Client: The target is TATA-box-binding protein-associated factor RNA polymerase I subunit B from Plakobranchus ocellatus, possibly one domain of it. Target sequence: MDQLRQPPELDFSSTYGLAERWRKWKQSMQLYLDLAMKAKSDEEKCSAFLYLIATEGREIFNTFNLDEQKLQNLIDAFDNYCKPKENITVKKSNENRNI
The binder is a 92-residue minibinder. Starting sequence: SKEEDAKAFLRIVMILIENPDEYSEAEFEEIMKEYYKNYGSLWAENRMKEFEPLLEEIKTYLLEDAEGKYSEEDVEAFMEKARKVVEEAINQ

The predicted pose of the binder on its target:
């Protein structure tokens, strides 16, 4: 039984409202990973993340050049990408501590 | 591990609390049952005793770290729902 609603496609075509759309997408994705993929490895969860975030998200991911592909690193990178651009140098310590 | 399972519980509960318009009561119940199905073997022997410290951590977070966003009554109602769903799933 696939009781979980997969996250809807995340729209990256505009930066307006992107932070809120990302916040909601991240919550849906985390429910999915915690419940449907609890037993999967970090690598498998990363693959699911990249599949679910769809083509635009994968193109953005390709610009990150991450040294290690871990789920937390993917989340942190998209947190930073999707933040409002005016204050992107702030808030490194408080937005993803509970994940 | 138990630590990762507790973090998952906290993430799930916070998502449900922060998005009441997105998750109906039926969806909340299904999500909590699914949590227990996937994580319940870790907690099976002392089910409610193992969950009570987690519930207190969530309550403390909601009252202190959320800066008054939730009333004590709202938090208690949510905690009671979560506890009841876990009890029902454990009794199956």
């Amino acid at each position: 039984m696939d009781q979980l609603r997969q996250p809807p496609e995340l729209d990256f075509s505009s930066t307006y409202g992107l932070a809120e759309r990302w916040r909601k997408w991240k919550q849906s994705m985390q429910l999915y990973l915690d419940l449907a993929m609890k037993a999967k490895s970090d690598e498998e969860k990363c693959s699911a993340f990249l599949y679910l975030i769809a083509t635009e998200g994968r193109e953005i991911f390709n610009t990150f050049n991450l040294d290690e592909q871990k789920l937390q690193n993917l989340i942190d990178a998209f947190d930073n990408y999707c933040k409002p651009k005016e204050n992107i140098t702030v808030k490194k310590s408080n937005e993803n501590r509970n994940i | 591990s138990k630590e990762e399972d507790a973090k998952a519980f906290l993430r799930i509960v916070m998502i449900l609390i922060e998005n009441p318009d997105e998750y109906s009561e039926a969806e909340f119940e299904e999500i909590m049952k699914e949590y227990y199905k996937n994580y319940g073997s870790l907690w099976a022997e002392n089910r409610m005793k193992e969950f009570e410290p987690l519930l207190e951590e969530i309550k403390t977070y909601l009252l202190e770290d959320a800066e008054g966003k939730y009333s004590e009554e709202d938090v208690e109602a949510f905690m009671e729902k979560a506890r009841k769903v876990v009890e029902e799933a454990i009794n199956q």
How does it sit on the target?

Consultant: Its first two helices and the loop between them do the work. On helix 1, binder Ile12 and Ile15 lie against target Leu31, with Ile12 also reaching Leu35, while Arg11 forms a salt bridge with target Asp34. In the loop, Glu22 pairs with target Lys24 and Asn19 hydrogen-bonds to Gln27. On helix 2, the side chains of Asn38 and Tyr39 hydrogen-bond to the target's backbone at Leu35 and Asp34. Nothing here comes from the bench: the structures are computed, and each effect is called from a prediction model's confidence in the interface.

Client: Take Glu22Ile/Glu34Gln/Tyr39Phe, one substitution in the loop and two on helix 2. Is it correct to say that this variant outperforms the reference in binding the target?

Consultant: Incorrect; it is predicted to underperform, so the reference stays. Glu22 had its salt bridge with target Lys24, Glu34 lay against Leu35, and Tyr39 held the Asp34 backbone and covered Lys38. The model finds no reliable placement for the variant, so its new contacts can't be read. One likely factor is that phenylalanine lacks the hydroxyl Tyr39 uses for its hydrogen bond.

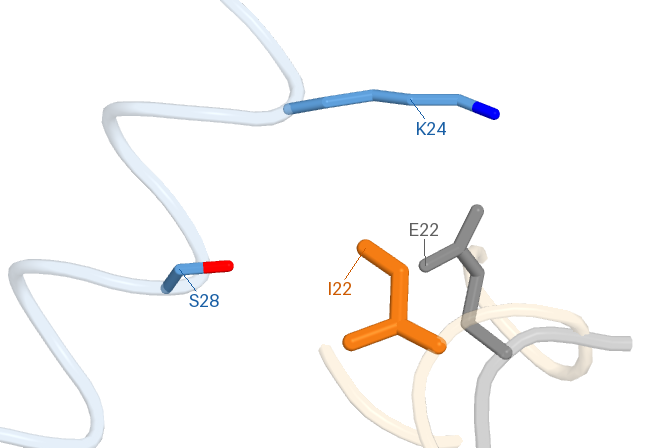
Glu22Ile, with the variant laid onto the earlier design's pose: old side chain gray, new one orange, target residues Lys24 and Ser28 blue. Only one of the repeated predictions is pictured each time, with dashes for its possible hydrogen bonds; the description keeps to bonds found in a majority of the models.

Client: Next, Ala8Ser/Glu18Ser on helix 1 with Asn38Phe on helix 2. Would you call the result a stronger or weaker binder?

Consultant: Weaker, by prediction, and the reference is unchanged. Ala8 and Glu18 only grazed target Asp34 and Gln27, whereas the Asn38 side chain hydrogen-bonded to the Leu35 backbone. Phenylalanine can't make that bond, which may be part of the problem, though the three changes aren't separated and the variant's pose is uncertain.

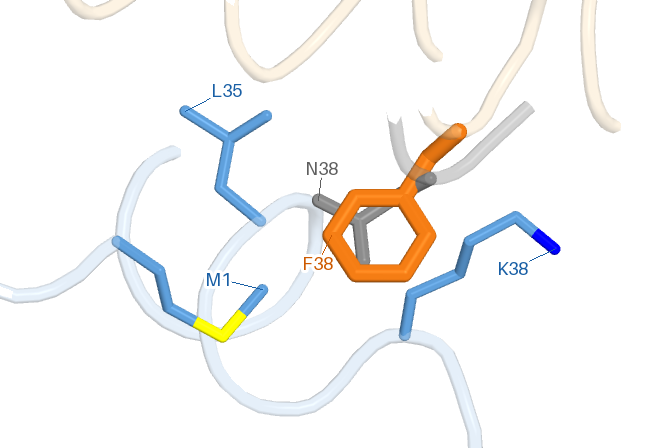
Asn38Phe, shown with target residues Met1, Leu35 and Lys38.

Client: Does the Ile15Met/Glu22Ala/Glu30His variant, which touches helix 1, the loop and the start of helix 2, lose or gain affinity relative to the reference?

Consultant: It is predicted to lose affinity, and it is not carried forward. Ile15 sat among target Gln27, Gln30 and Leu31, Glu22 paired with Lys24, and Glu30 made only slight contact with Met1. No dependable pose replaces these. Methionine is longer and more flexible than isoleucine, so it may fill the space by Leu31 less neatly, but the blame can't be divided.

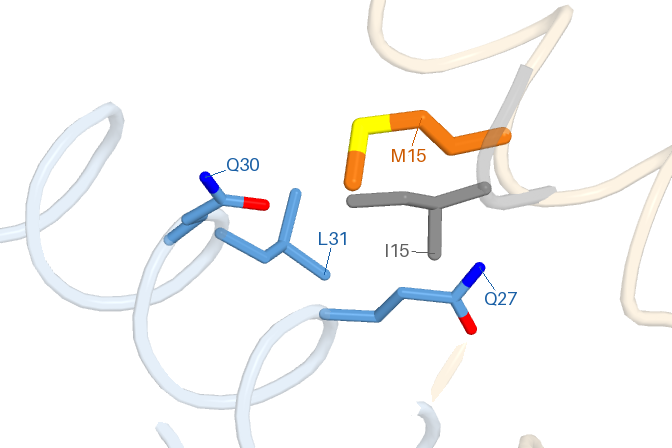
Ile15Met, shown with target residues Gln27, Gln30 and Leu31.

Client: Lys7His is a single substitution on helix 1. Does it compromise binding relative to the reference?

Consultant: No, it is predicted to match it, and the reference is kept. Neither lysine nor histidine has a lasting contact with the target here. Ile12 loses its contact with target Asp34, yet the overall prediction hardly moves, which fits a position at the margin of the interface.

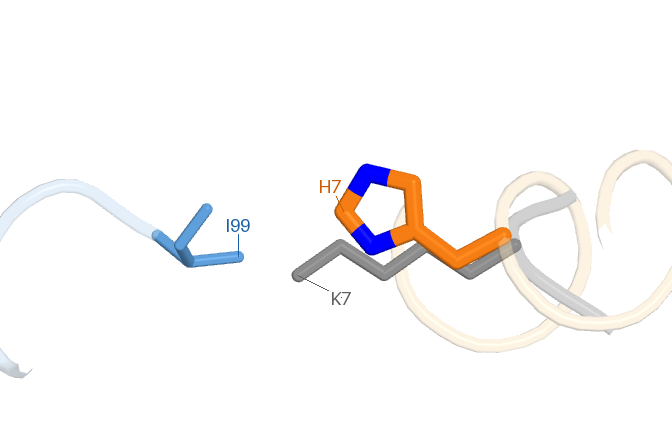
Lys7His, shown with target residue Ile99.

Client: Could Ile12Gln/Ile15Met on helix 1, together with Glu34His on helix 2, boost the avidity of the binder for the target?

Consultant: No, it likely reduces binding, according to the model, so the reference holds. Ile12 touched target Leu31, Asp34 and Leu35, Ile15 touched Gln27, Gln30 and Leu31, and Glu34 lay on Leu35. The variant has no trustworthy pose. Changing both isoleucines at once probably disturbs the nonpolar contact with Leu31, but which substitution matters most is unknown.

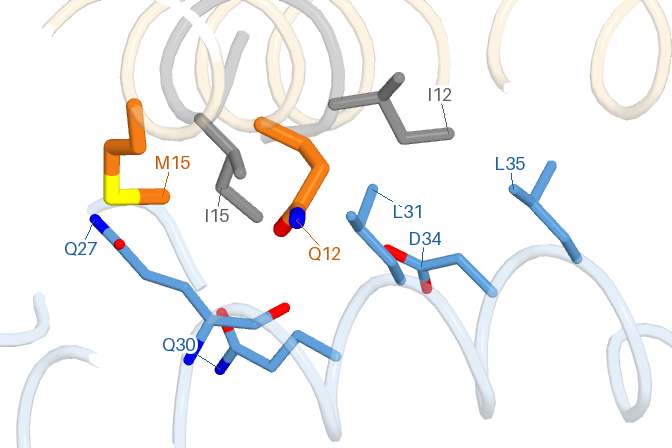
Ile12Gln and Ile15Met, with the variant laid onto the earlier design's pose, near target residues Gln27, Gln30, Leu31, Asp34 and Leu35.

Client: Arg11Lys/Met14Thr/Ile15Trp falls entirely on helix 1. Might this variant be expected to bind the target more poorly?

Consultant: Yes, poorer binding is expected from the prediction, and the reference remains. Arg11 lay along target Gln30 and bridged to Asp34, Ile15 sat by Leu31, and Met14 had no lasting contact. Lysine keeps the positive charge, so charge loss is not the explanation. Tryptophan's bulk at position 15 may be, though the pose is too uncertain to show it.

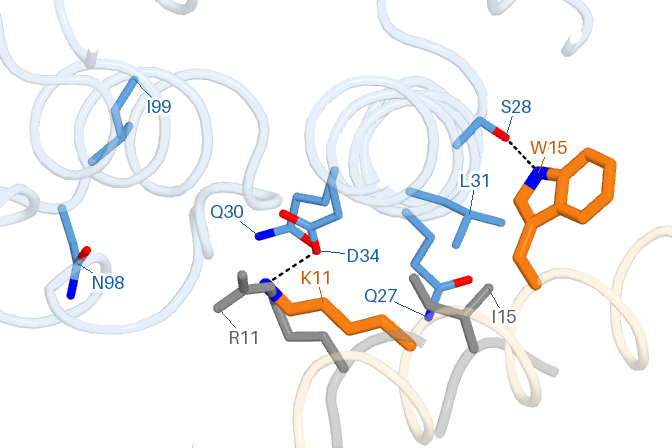
Arg11Lys and Ile15Trp, shown with target residues Gln27, Ser28, Gln30, Leu31, Asp34, Asn98 and Ile99.

Client: Met79Lys is a lone substitution on helix 4, away from the target. Is it correct to say that it outperforms the reference?

Consultant: Correct; it is predicted to outperform it, and it becomes the new reference. Residue 79 touches nothing on the target before or after. Elsewhere, Tyr35 now rests on target Leu35 and Asn38 on Lys38, while Ile12 gives up Asp34. The contacts don't explain how so distant a change brings this about.

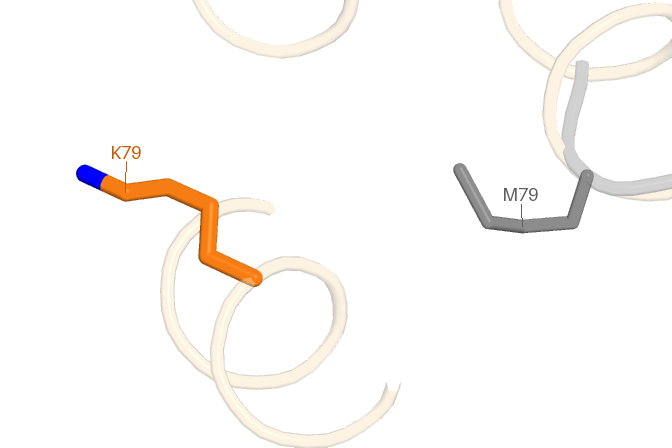
Met79Lys, with the old binder laid onto the new pose; no target residue is close enough to be drawn.

Client: On that background, if Arg11Tyr/Ile12Trp on helix 1 and Glu27Gln on helix 2 were made, would the result be stronger or weaker?

Consultant: Much weaker, by prediction, so the Met79Lys design stays the reference. Arg11 was bridging to target Asp34, Ile12 was against Leu31 and Leu35, and Glu27 was bridging to Arg5. Tyrosine and glutamine are uncharged, so both salt bridges are probably gone, although no firm pose confirms it.

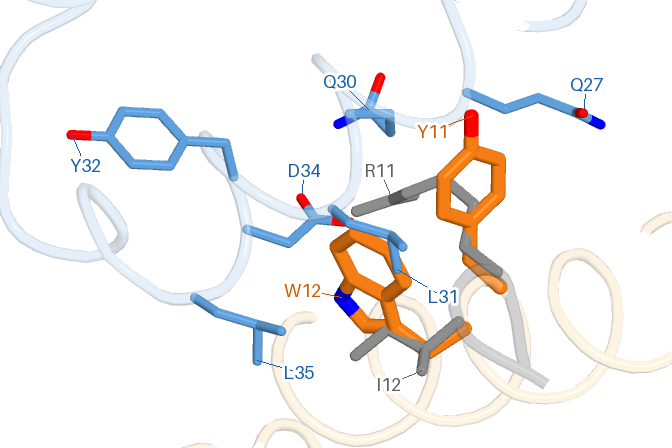
Arg11Tyr and Ile12Trp, with the variant laid onto the earlier design's pose, near target residues Gln27, Gln30, Leu31, Tyr32, Asp34 and Leu35.

Client: And Glu22Arg/Glu27Gln/Tyr35Arg, in the loop and on helix 2: does it lose or gain affinity?

Consultant: It is predicted to lose affinity, by a large margin, and the reference stands. Glu22 paired with target Lys24 and used its backbone to hydrogen-bond to Arg5, Glu27 bridged to Arg5, and Tyr35 covered Leu35. The variant's placement is unreliable. Adding positive charge near a lysine and an arginine is likely to repel.

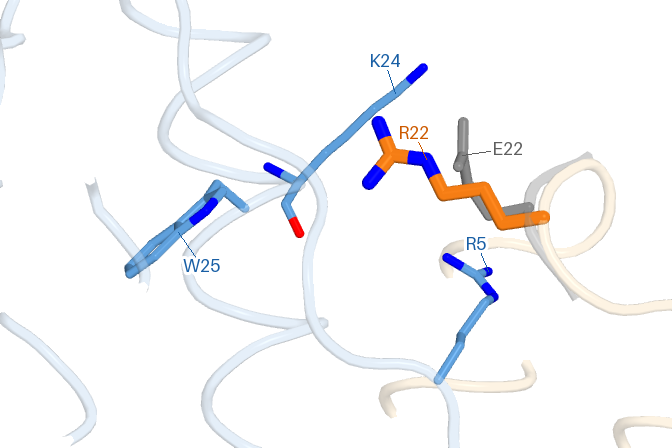
Glu22Arg, with the variant laid onto the earlier design's pose, near target residues Arg5, Lys24 and Trp25.

Client: Ile12Leu/Glu18Asp/Glu27Asp makes three conservative swaps on helices 1 and 2. Does it compromise binding?

Consultant: Yes, it is predicted to compromise it, and the reference is retained. Leu12 only brushes target Leu31 and Leu35, Asp18 no longer hydrogen-bonds to Gln27, and Ile15 loses Gln30. Asp27 does keep the salt bridge with Arg5. Aspartate's shorter side chain may explain the loss at position 18.

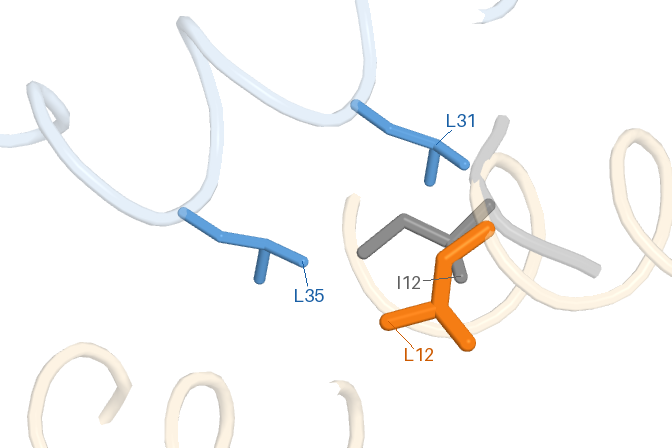
Ile12Leu, shown with target residues Leu31 and Leu35.

Client: Could Glu22Leu in the loop, made alone, boost avidity?

Consultant: No, it likely reduces binding, the model suggests, and the reference doesn't change. Leu22 keeps the backbone hydrogen bond to target Arg5 but, being uncharged, loses the salt bridge with Lys24. Ile15 also loses its contact with Gln30. With a single substitution, the effect belongs to position 22, at least on this background.

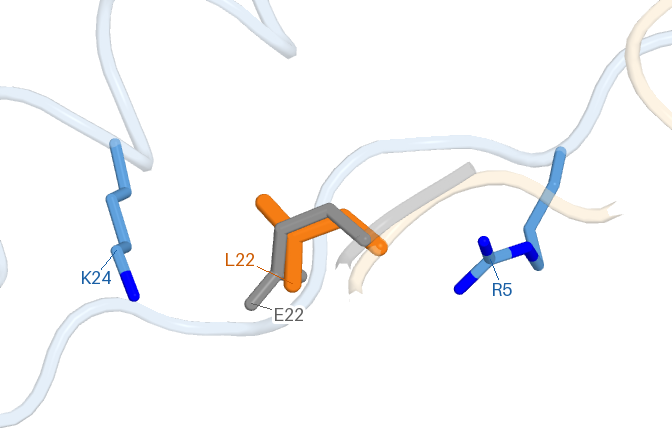
Glu22Leu, shown with target residues Arg5 and Lys24.

Client: Now Ile12Ser on helix 1, Glu30Leu on helix 2 and Ala44Pro in a loop. Might this variant bind more poorly?

Consultant: No; it should bind far better, by prediction, and it becomes the reference. Ser12 makes only light contact where Ile12 sat against target Leu31 and Leu35, and residue 44 touches nothing either way. Leu30, however, now lies on Asp2 and Gln3, where Glu30 merely skimmed Met1 and Leu4. Asp5 also gains a salt bridge with Lys38, Leu16 meets Leu31, and Tyr23 reaches Arg5. The added nonpolar surface at position 30 may help, but the three substitutions aren't separated.

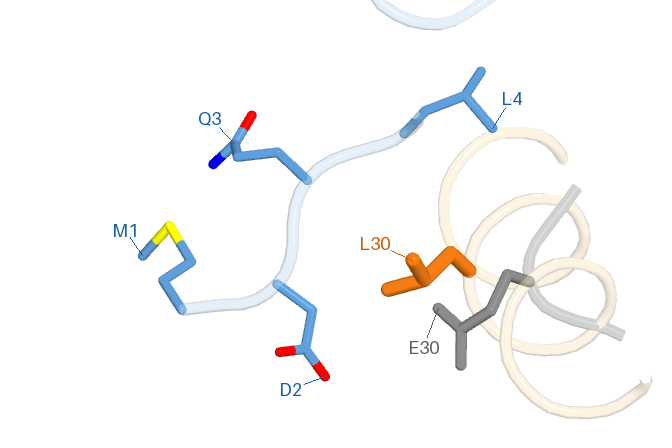
Glu30Leu, shown with target residues Met1, Asp2, Gln3 and Leu4.

Client: From there, is it correct to say that Asp5Tyr/Tyr23Gln/Leu30Phe, spread over helix 1, the loop and helix 2, outperforms the reference?

Consultant: Incorrect; it is predicted to fall far short, and the reference stays. Asp5 was bridging to target Lys38, Tyr23 was on Arg5 and Leu31, and Leu30 was on Asp2 and Gln3. Tyrosine has no negative charge to offer Lys38, a probable contributor, but the pose is unresolved.

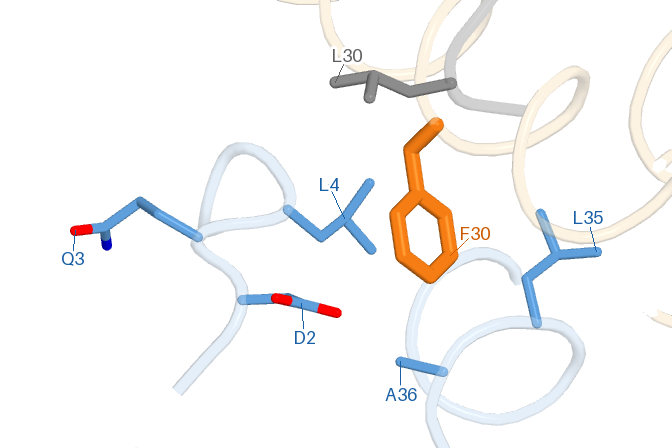
Leu30Phe, shown with target residues Asp2, Gln3, Leu4, Leu35 and Ala36.

Client: With Asp5His/Ala8Asp on helix 1 and Ile31Val on helix 2, is the binder stronger or weaker?

Consultant: Much weaker, by prediction; the reference is unchanged. Asp5 again loses its role opposite target Lys38, Ala8 sat lightly beside Asp34, and Ile31 touched Leu4 and Leu35. A new aspartate near Asp34 probably brings like charges together, though no clear pose shows it.

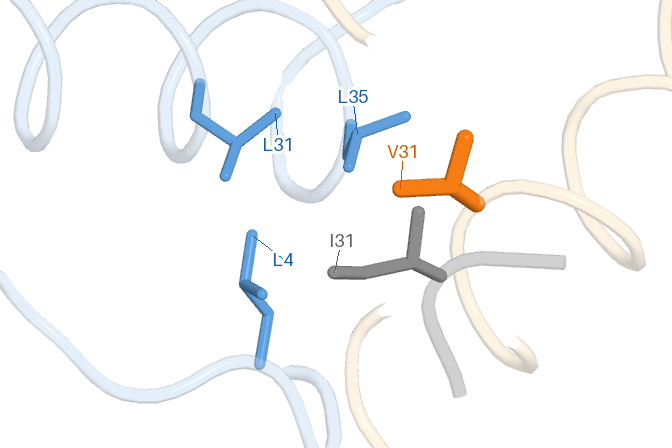
Ile31Val, shown with target residues Leu4, Leu31 and Leu35.

Client: Does Arg11Glu/Ile15Phe/Glu22Asp, on helix 1 and in the loop, lose or gain affinity?

Consultant: It is predicted to lose a great deal, so the reference holds. Arg11 bridged to target Asp34, Ile15 lay on Gln27 and Gln30, and Glu22 paired with Lys24. Glutamate reverses the charge facing Asp34, which should repel. Once more, the pose is unreliable and the effects are combined.

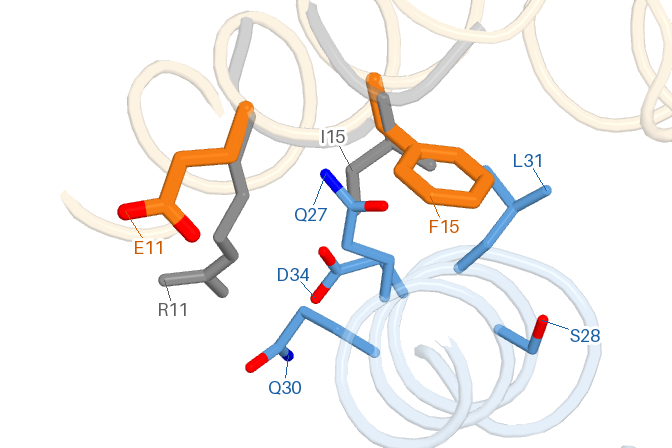
Arg11Glu and Ile15Phe, with the variant laid onto the earlier design's pose, near target residues Gln27, Ser28, Gln30, Leu31 and Asp34.

Client: Glu22Leu returns, now with Glu50Gly and Pro53Ala on helix 3. Does this compromise binding?

Consultant: No, it is predicted to be an improvement, and it becomes the reference. Leu22 again gives up target Lys24 and keeps its backbone bond to Arg5, but here it also rests on Ser28. Tyr23 and Leu30 both gain Leu4, while Ile31 loses Leu35. Residues 50 and 53 don't touch the target. Why leucine fares better now is unclear: the background differs, and so do the companions.

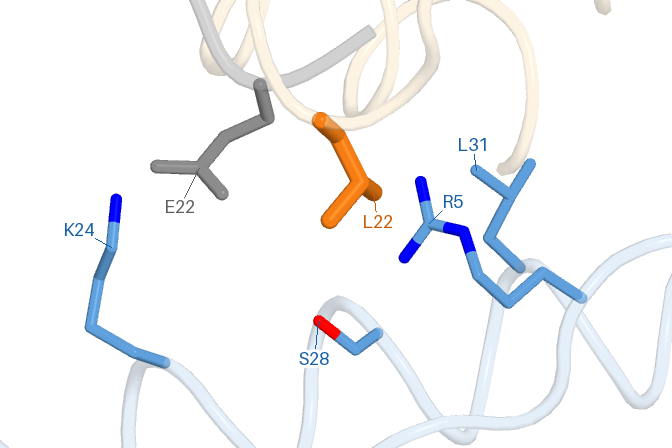
Glu22Leu, shown with target residues Arg5, Lys24, Ser28 and Leu31.

Client: Which design is best overall?

Consultant: This last one, predicted to be far better than the starting design, with a confidently modelled interface. It combines Met79Lys, Ile12Ser/Glu30Leu/Ala44Pro and Glu22Leu/Glu50Gly/Pro53Ala. Final sequence: SKEEDAKAFLRSVMILIENPDLYSEAEFELIMKEYYKNYGSLWPENRMKGFEALLEEIKTYLLEDAEGKYSEEDVEAFKEKARKVVEEAINQ

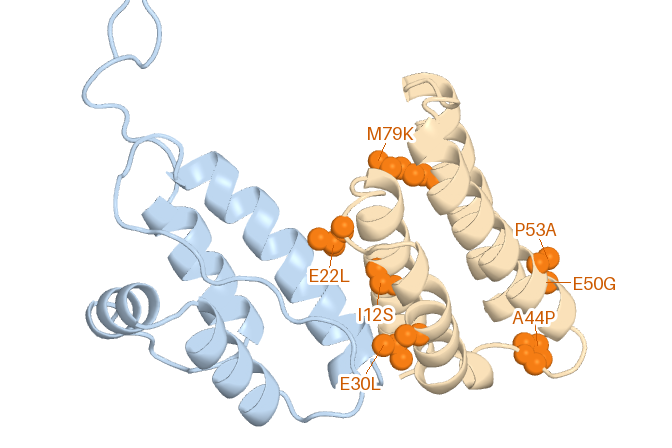
The whole final complex, target pale blue and binder pale orange, with side chains that differ from the start as orange spheres.

Client: So what does this target want from a binder?

Consultant: The predictions favor charges that answer the target's own: Asp5 for Lys38, Arg11 for Asp34, Glu27 for Arg5. Every variant that replaced Arg11 fell, even with lysine, so charge alone may not suffice. They also favor isoleucine at 15, since methionine, phenylalanine and tryptophan all appeared in weaker variants, and leucine at 30, beside the target's first residues, where histidine and phenylalanine did not succeed. Tyr23 and Tyr35 supply aromatic contact with Leu31 and Leu35, and the side chains of Asn38 and Tyr39 are worth keeping for their hydrogen bonds to the target's backbone. Most of these lessons come from combined substitutions, so they remain tentative.

Two positions depend on context. Leucine at 22 is predicted to hurt alone and then appears in the best design; serine at 12 appears in a much improved variant, although glutamine, leucine and tryptophan did not help there. What to avoid is extra positive charge near Lys24 and Arg5, negative charge near Asp34, and bulk at 15. Positions away from the interface still merit testing, as Met79Lys shows.